Biochemist: The target is an RCK N-terminal domain-containing protein from Salinicola, possibly just one domain of it, and the binder is a 75-residue minibinder.

Target: MPAVRAHSRKRIIICGSDSAHYGLLQRLRSHCDVLALVTTEPWQHNIRLDDVPLRYPSEVPSLYRRLSIDCLVIATEDDRLEIERATADDAHWQPQWRIGESLLEELDAGDRRR

Starting binder: MFKFTFSEDQKLFLRYLFTQLYIRKDEIRSGNLSRKAIAYINLLRKFMAKQGVDPDDPEAVREFLAEAIEILRSQ

The two are predicted to dock like this:
């Protein structure tokens, strides 16, 4: 086995579909697989922002499991609250949460250590 | 001096939305809108509302769009 394991890109959902989330998509996509963004608007369901589908908050627990999501990425705490409100019935679901800017700083620091 | 100030994320998002709407300009002019066109229009309407622009006021929308295009062009 090589000393450096095959890079397992983090698989993420970005929890929103506003300009801040689009900005995170653009900056995180070089480091991560972004598999969905979140929208509460019915007319946006399964529409794509830069080839990434928009999904409802209520779908996130299923997507998290089915797509092997490593973490949910938020721009602000309101993004987390929106998901928690929509998924209150799934009380045993405990995802990893990351603030998008903090994740970017971590990934950028990792790039510099090589 | 511009009336609106956009962050870098907001500029990226507006460029994307304007591109998507330009691609679909014939549907928009005819009023025969696809789901995708409706979705991008509604994203732009939400963006304008967050800037304090009433998206149902045609004069306010024209002023916003003209300035937004000029801001993006000045990059």
């Amino acid at each position: 086995m090589p000393a450096v394991r095959a890079h397992s890109r983090k698989r993420i959902i970005i929890c929103g579909s506003d300009s801040a989330h689009y900005g995170l998509l653009q900056r995180l996509r070089s480091h991560c697989d972004v598999l969905a963004l979140v929208t509460t608007e019915p007319w946006q369901h399964n529409i794509r922002l830069d080839d990434v589908p928009l999904r409802y908050p209520s779908e996130v627990p299923s997507l998290y499991r089915r797509l092997s999501i490593d973490c949910l990425v938020i721009a602000t705490e309101d993004d987390r609250l929106e998901i928690e409100r929509a998924t209150a019935d799934d009380a045993h679901w405990q995802p990893q949460w990351r603030i998008g800017e903090s994740l970017l700083e971590e990934l950028d620091a990792g790039d510099r250590r090589r | 001096m511009f009336k609106f100030t956009f962050s870098e994320d907001q500029k990226l998002f507006l460029r994307y939305l304007f591109t998507q709407l330009y691609i679909r300009k014939d549907e928009i002019r005819s009023g025969n809108l696809s789901r995708k066109a409706i979705a991008y229009i509604n994203l732009l309407r939400k963006f304008m509302a967050k800037q304090g622009v009433d998206p149902d006021d045609p004069e306010a929308v024209r002023e916003f769009l003209a300035e937004a295009i000029e801001i993006l062009r000045s990059q």

What is the site like?

Structural biologist: Every structure and effect here comes from a computed prediction, not a measurement. Binder helix 1 lies against the target helix bearing Ser19, Tyr22 and Arg27. Binder helix 2 meets target Gln44, the strand around Ile47, and Asp18 in a loop.

Biochemist: The best design so far is our template. Does the F47Y candidate bind less well than the starting one?

Structural biologist: Yes, far less well, by prediction. Binder Phe47, on helix 2, only grazes target Ser19, and with tyrosine the binder cannot be placed reliably. That faint contact doesn't explain why a hydroxyl costs so much.

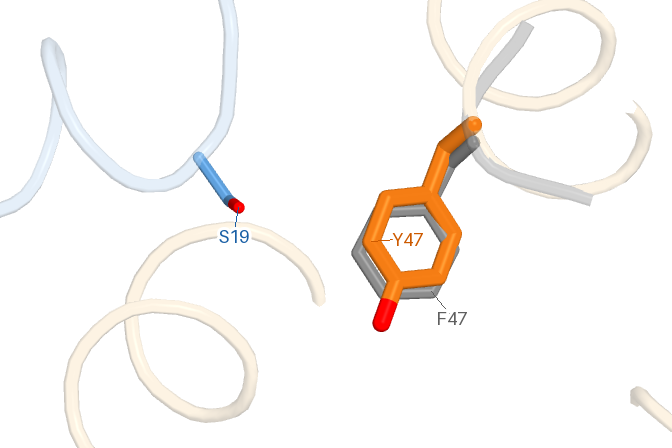
F47Y near target Ser19, with the old side chain gray, the new one orange and the target blue. These views use one predicted model apiece and draw its polar contacts as dashes; the text counts only contacts that most of the models share.

Biochemist: What is the expected outcome of Y16F?

Structural biologist: Probably improved binding, so this becomes the template. On helix 1, either ring rests against target Tyr22, Leu49 and Asp50. Phenylalanine gives up a hydrogen bond to the Asp50 backbone, which perhaps never repays the cost of stripping water from the hydroxyl.

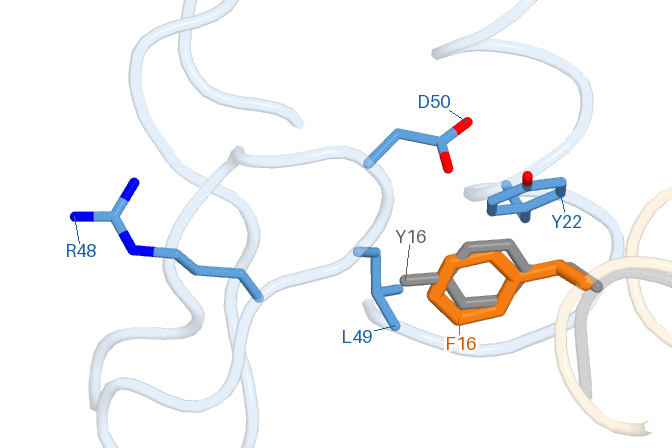
Y16F among target Tyr22, Arg48, Leu49 and Asp50.

Biochemist: Is binding gained or reduced with K46Y?

Structural biologist: Greatly reduced, in the prediction. Binder Lys46, on helix 2, brushes target Asp18 and Glu41, while tyrosine finds no lasting partner. Binder Phe13 also trades target Asp18 for Leu49, and binder Lys36 leaves target Ile47. A positive charge may suit those two acids better than a bulky ring.

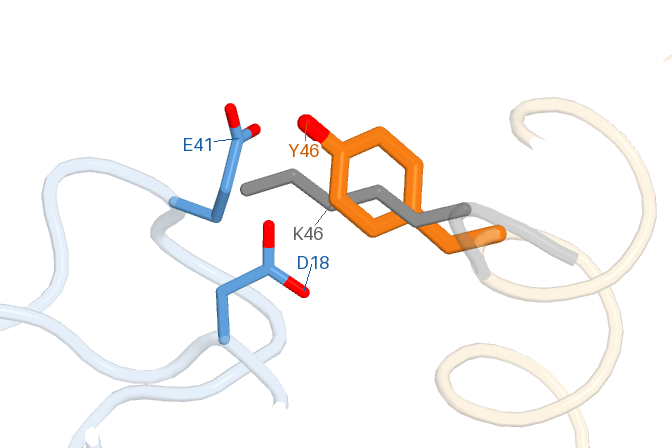
K46Y beside target Asp18 and Glu41.

Biochemist: Would D9F be preferred over the template?

Structural biologist: No, the template is predicted to bind far better. Binder Asp9, on helix 1, sits against target Gly23 and forms a salt bridge with target Arg27. Phenylalanine cannot pair with that charge, which may be why no dependable binding arrangement emerges.

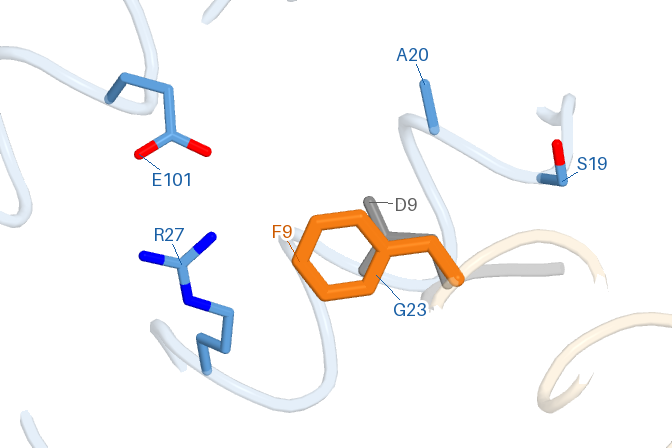
D9F near target Gly23, Arg27 and Glu101.

Biochemist: Does D9E bring about stronger binding?

Structural biologist: No, predicted binding weakens sharply. Glutamate keeps the target Gly23 contact and Arg27 bridge and, like aspartate, lies near the negative charge of target Glu101. The contacts don't explain the loss, though the longer side chain may fit poorly.

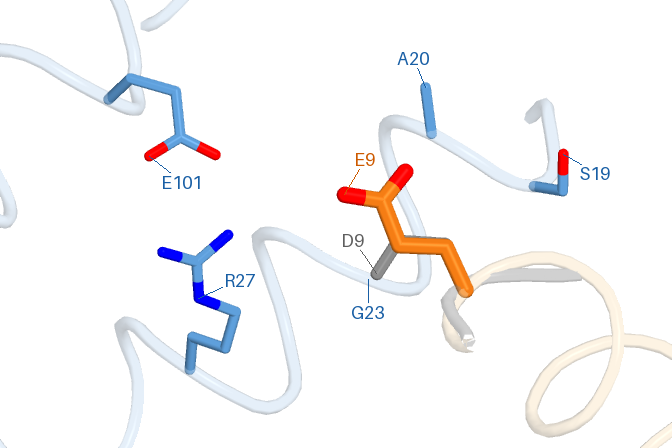
D9E near target Gly23, Arg27 and Glu101.

Biochemist: Does K50N weaken or strengthen binding?

Structural biologist: It weakens modelled binding. Binder Lys50, on helix 2, forms a salt bridge with target Asp18. Asparagine makes no consistent contact, presumably lacking both the reach and the charge.

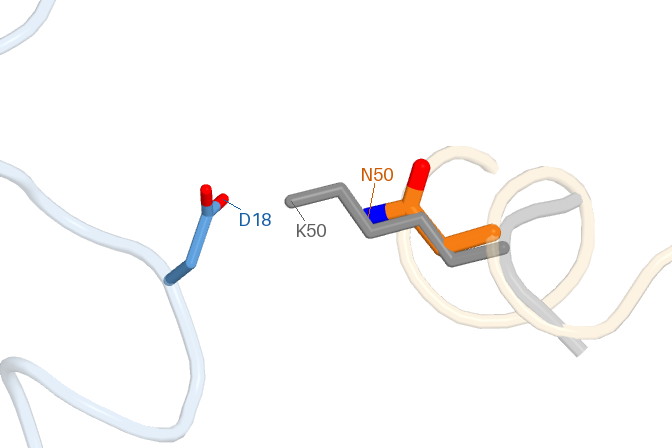
K50N beside target Asp18.

Biochemist: Does the K46Q candidate bind less well than the template?

Structural biologist: Yes, it is expected to. Light contacts with target Asp18 and Glu41 give way to equally light ones with Glu41 and Gln44. Both neutral replacements of binder Lys46 lose ground, suggesting that its charge helps even without tight contact.

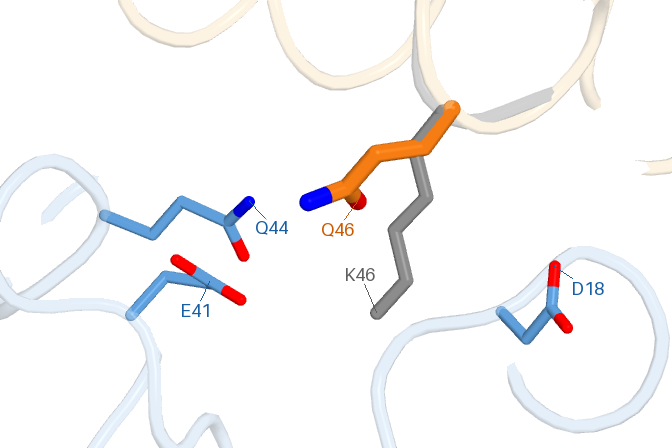
K46Q with target Asp18, Glu41 and Gln44.

Biochemist: What should we expect from A39L?

Structural biologist: Probably much diminished binding. Binder Ala39, on helix 2, nestles against target Ile47, and with leucine the predicted placement becomes uncertain. The helix may approach too closely there to accommodate a large side chain.

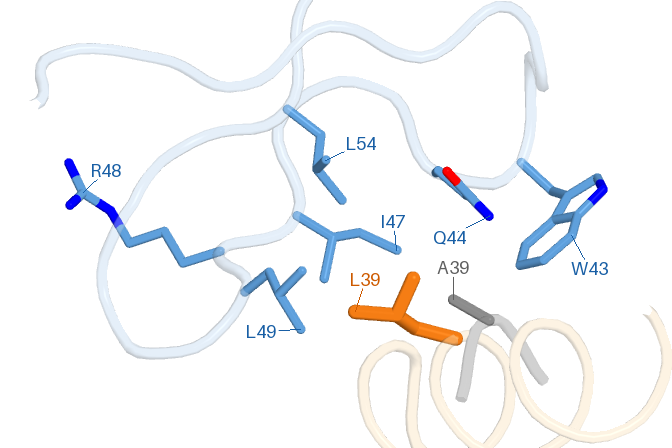
A39L amid target Trp43, Gln44, Ile47 and Leu49.

Biochemist: Is binding gained or reduced with L12F and F13D together?

Structural biologist: Heavily reduced, as computed, with no trustworthy pose. On helix 1, binder Leu12 and Phe13 both contact target Tyr22, and Phe13 also meets target Asp18 and Ser19. Aspartate removes a ring and would put an acid near another acid, a plausible penalty, but neither replacement can be blamed alone.

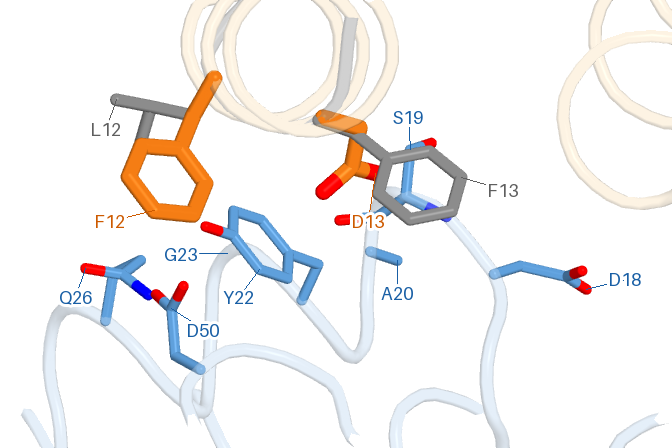
L12F and F13D laid onto the earlier pose, near target Asp18, Ser19 and Tyr22.

Biochemist: Would F13Y be preferred for engaging the target?

Structural biologist: Yes, it is predicted to bind better and becomes the template. The ring keeps its contacts with target Asp18, Ser19 and Tyr22, and tyrosine adds a hydrogen bond to the backbone of target Ser17. That bond may account for the gain.

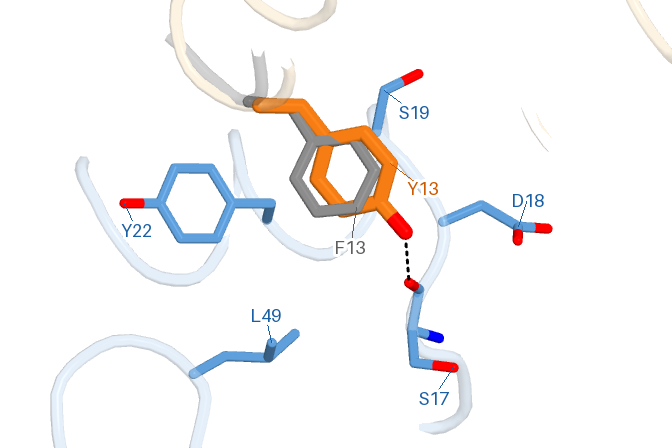
F13Y with target Ser17, Asp18, Ser19 and Tyr22.

Biochemist: Do Y13V and N42S together bring about stronger binding?

Structural biologist: No, modelled binding weakens greatly, and the binder sits differently. Valine holds none of binder Tyr13's contacts, and serine loses the faint touch of binder Asn42, on helix 2, with target Gln44. Losing the ring could matter, but this pair doesn't separate the two effects.

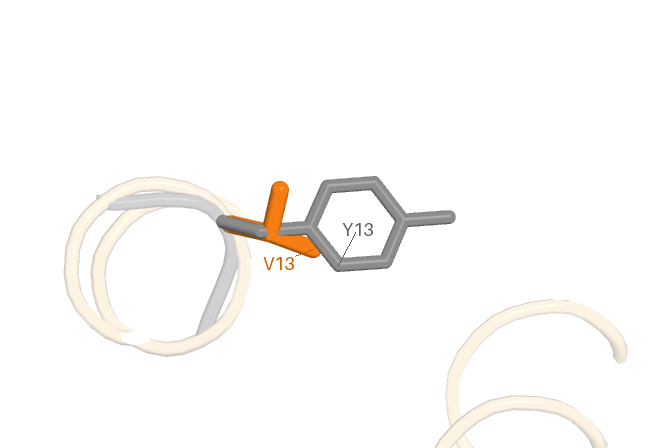
Y13V with the old binder laid onto the new pose, and no target residue close enough to draw.

Biochemist: Does combining K36E and L43M weaken or strengthen binding?

Structural biologist: It strengthens predicted binding, and both helix 2 replacements enter the template. Binder Leu43 contacts target Gln44, whereas methionine reaches Trp43, Ile47 and Leu49 as well. Binder Glu36 only skims target Ile47, where lysine lies snugly. Binder Asp9, Leu12 and Asn42 gain contacts with target Ala20, Gln26 and Trp43, respectively.

Meanwhile, binder Tyr13 loses its hydrogen bond, and binder Lys46 loses a bridge to target Asp18 and packing against target Glu41. Flexible methionine plausibly fills a hydrophobic patch, but the credit belongs to the pair.

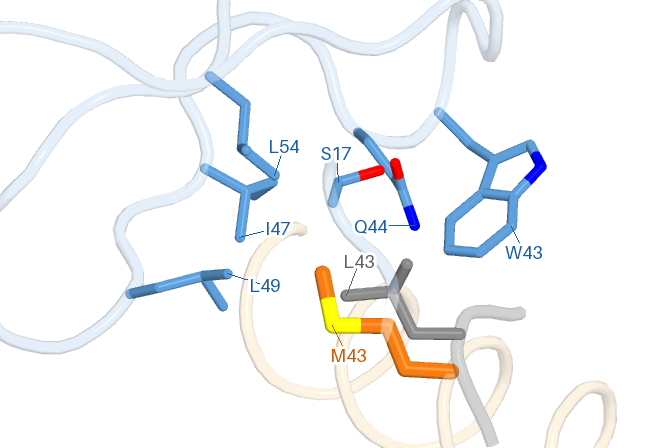
L43M among target Trp43, Gln44, Ile47 and Leu49.

Biochemist: Does the Y13F candidate bind less well than this template?

Structural biologist: No, about as well, by prediction, so binder Tyr13 stays. Both rings contact target Ser19 and Tyr22, and phenylalanine adds Leu49. With the bond to target Ser17 already absent, the hydroxyl seems to offer little. A replacement's value can depend on the rest of the binder.

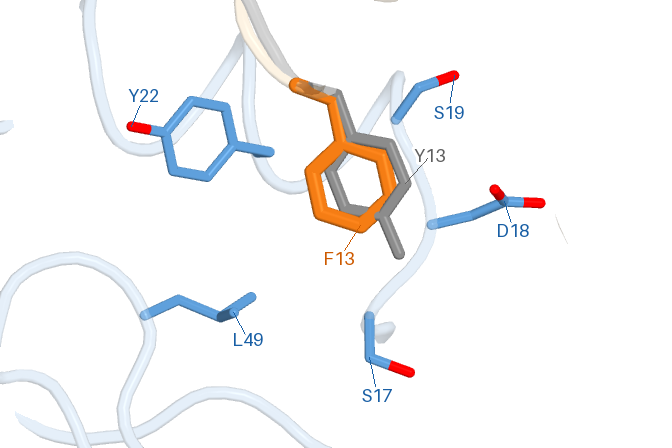
Y13F with target Ser19, Tyr22 and Leu49.

Biochemist: What is the expected outcome of Y13V alone?

Structural biologist: Probably diminished binding. Valine keeps target Tyr22 but loses Ser19, which binder Asp9 picks up, and binder Met43 slips off target Gln44 and Ile47. A ring at position 13 may help seat both helices.

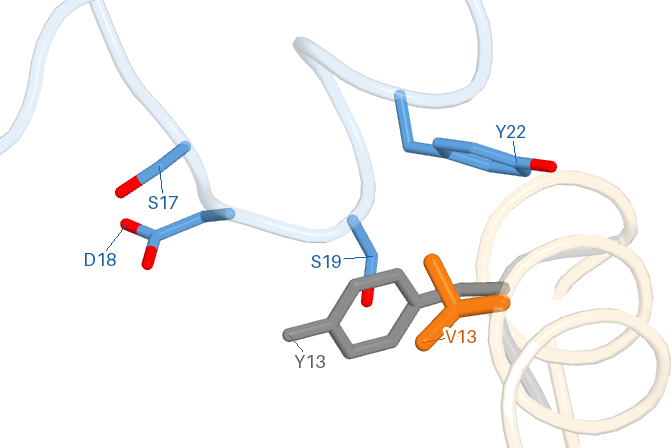
Y13V near target Ser19 and Tyr22.

Biochemist: Is binding gained or reduced with A39V?

Structural biologist: Reduced, as modelled. Valine touches target Trp43 as well as Ile47, and binder Arg35 gains a hydrogen bond to the Trp43 backbone. However, binder Met43 loses both of those target residues, so the branched side chain may be crowding out its neighbor.

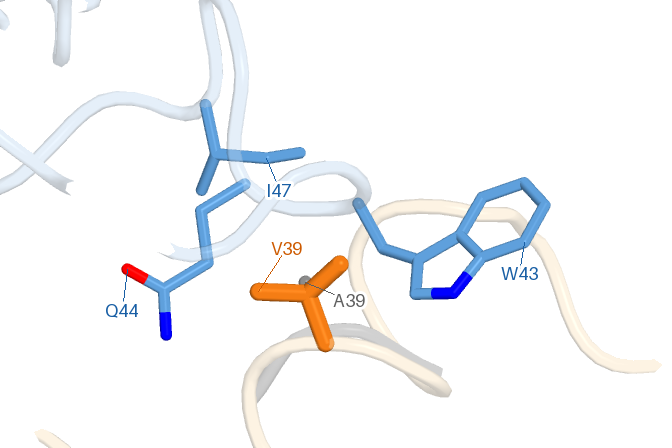
A39V with target Trp43, Gln44 and Ile47.

Biochemist: Would Y40H be preferred over the template?

Structural biologist: No, the template is expected to bind better. Binder Tyr40, on helix 2, leans on target Ile47 and hydrogen-bonds to the backbone of target Arg48. Histidine scarcely reaches either, probably because it is shorter. Binder Met43 also loses target Ile47, although binder Lys46 regains its bridge to target Asp18.

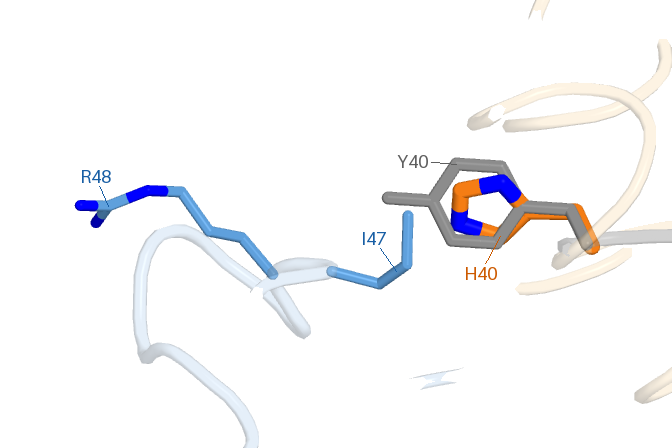
Y40H beside target Ile47 and Arg48.

Biochemist: Does A39G bring about stronger binding?

Structural biologist: No, computed binding roughly matches the template, which keeps Ala39. Alanine's packing against target Ile47 becomes glancing contact with Trp43, Gln44 and Ile47. Binder Leu12 loses target Gln26, and binder Met43 loses target Trp43. In return, binder Ile38 meets that tryptophan, while binder Tyr13 and Asn42 hydrogen-bond to target Ser17 and Gln44, respectively. These changes may cancel.

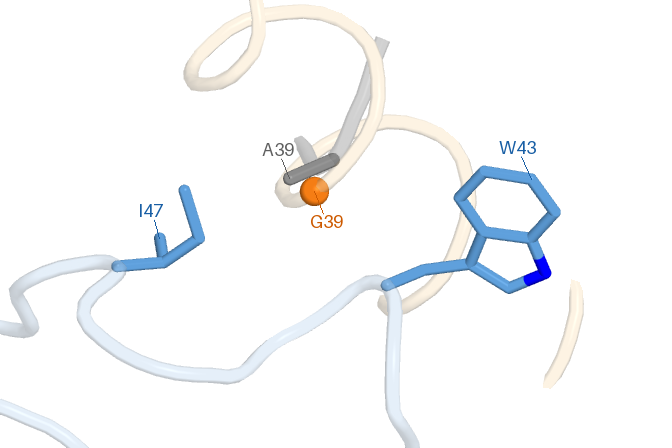
A39G near target Trp43 and Ile47.

Biochemist: Which candidate is best overall?

Structural biologist: The one carrying F13Y, Y16F, K36E and L43M. It is predicted to bind far better than the starting binder, with a confidently modelled interface.

Final binder: MFKFTFSEDQKLYLRFLFTQLYIRKDEIRSGNLSREAIAYINMLRKFMAKQGVDPDDPEAVREFLAEAIEILRSQ

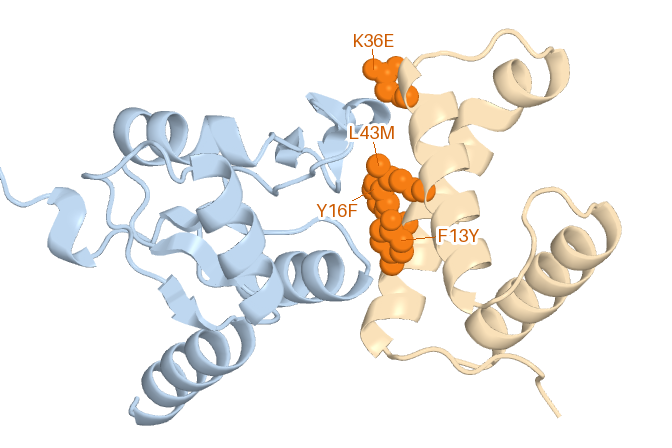
The final complex, with the target pale blue, the binder pale orange and side chains that differ from the start as orange spheres.

Biochemist: So what does this target want from a binder?

Structural biologist: On binder helix 1, the predictions favor a cluster around target Tyr22: Leu12, phenylalanine or tyrosine at 13, and phenylalanine at 16. Position 9 does best as a short acid paired with target Arg27.

On binder helix 2, they favor alanine or glycine at 39 and tyrosine at 40, facing the target strand at Ile47 and Arg48. Binder Met43, favored together with Glu36, covers the patch around target Trp43 and Leu49. Binder Lys46 and Lys50 supply positive charges, pairing in the final design with target Glu41 and Asp18, respectively.

On the binder, the predictions argue against glutamate or phenylalanine at 9, losing the ring at 13, enlarging 39, histidine at 40, tyrosine at 47, and neutral replacements of Lys46 or Lys50.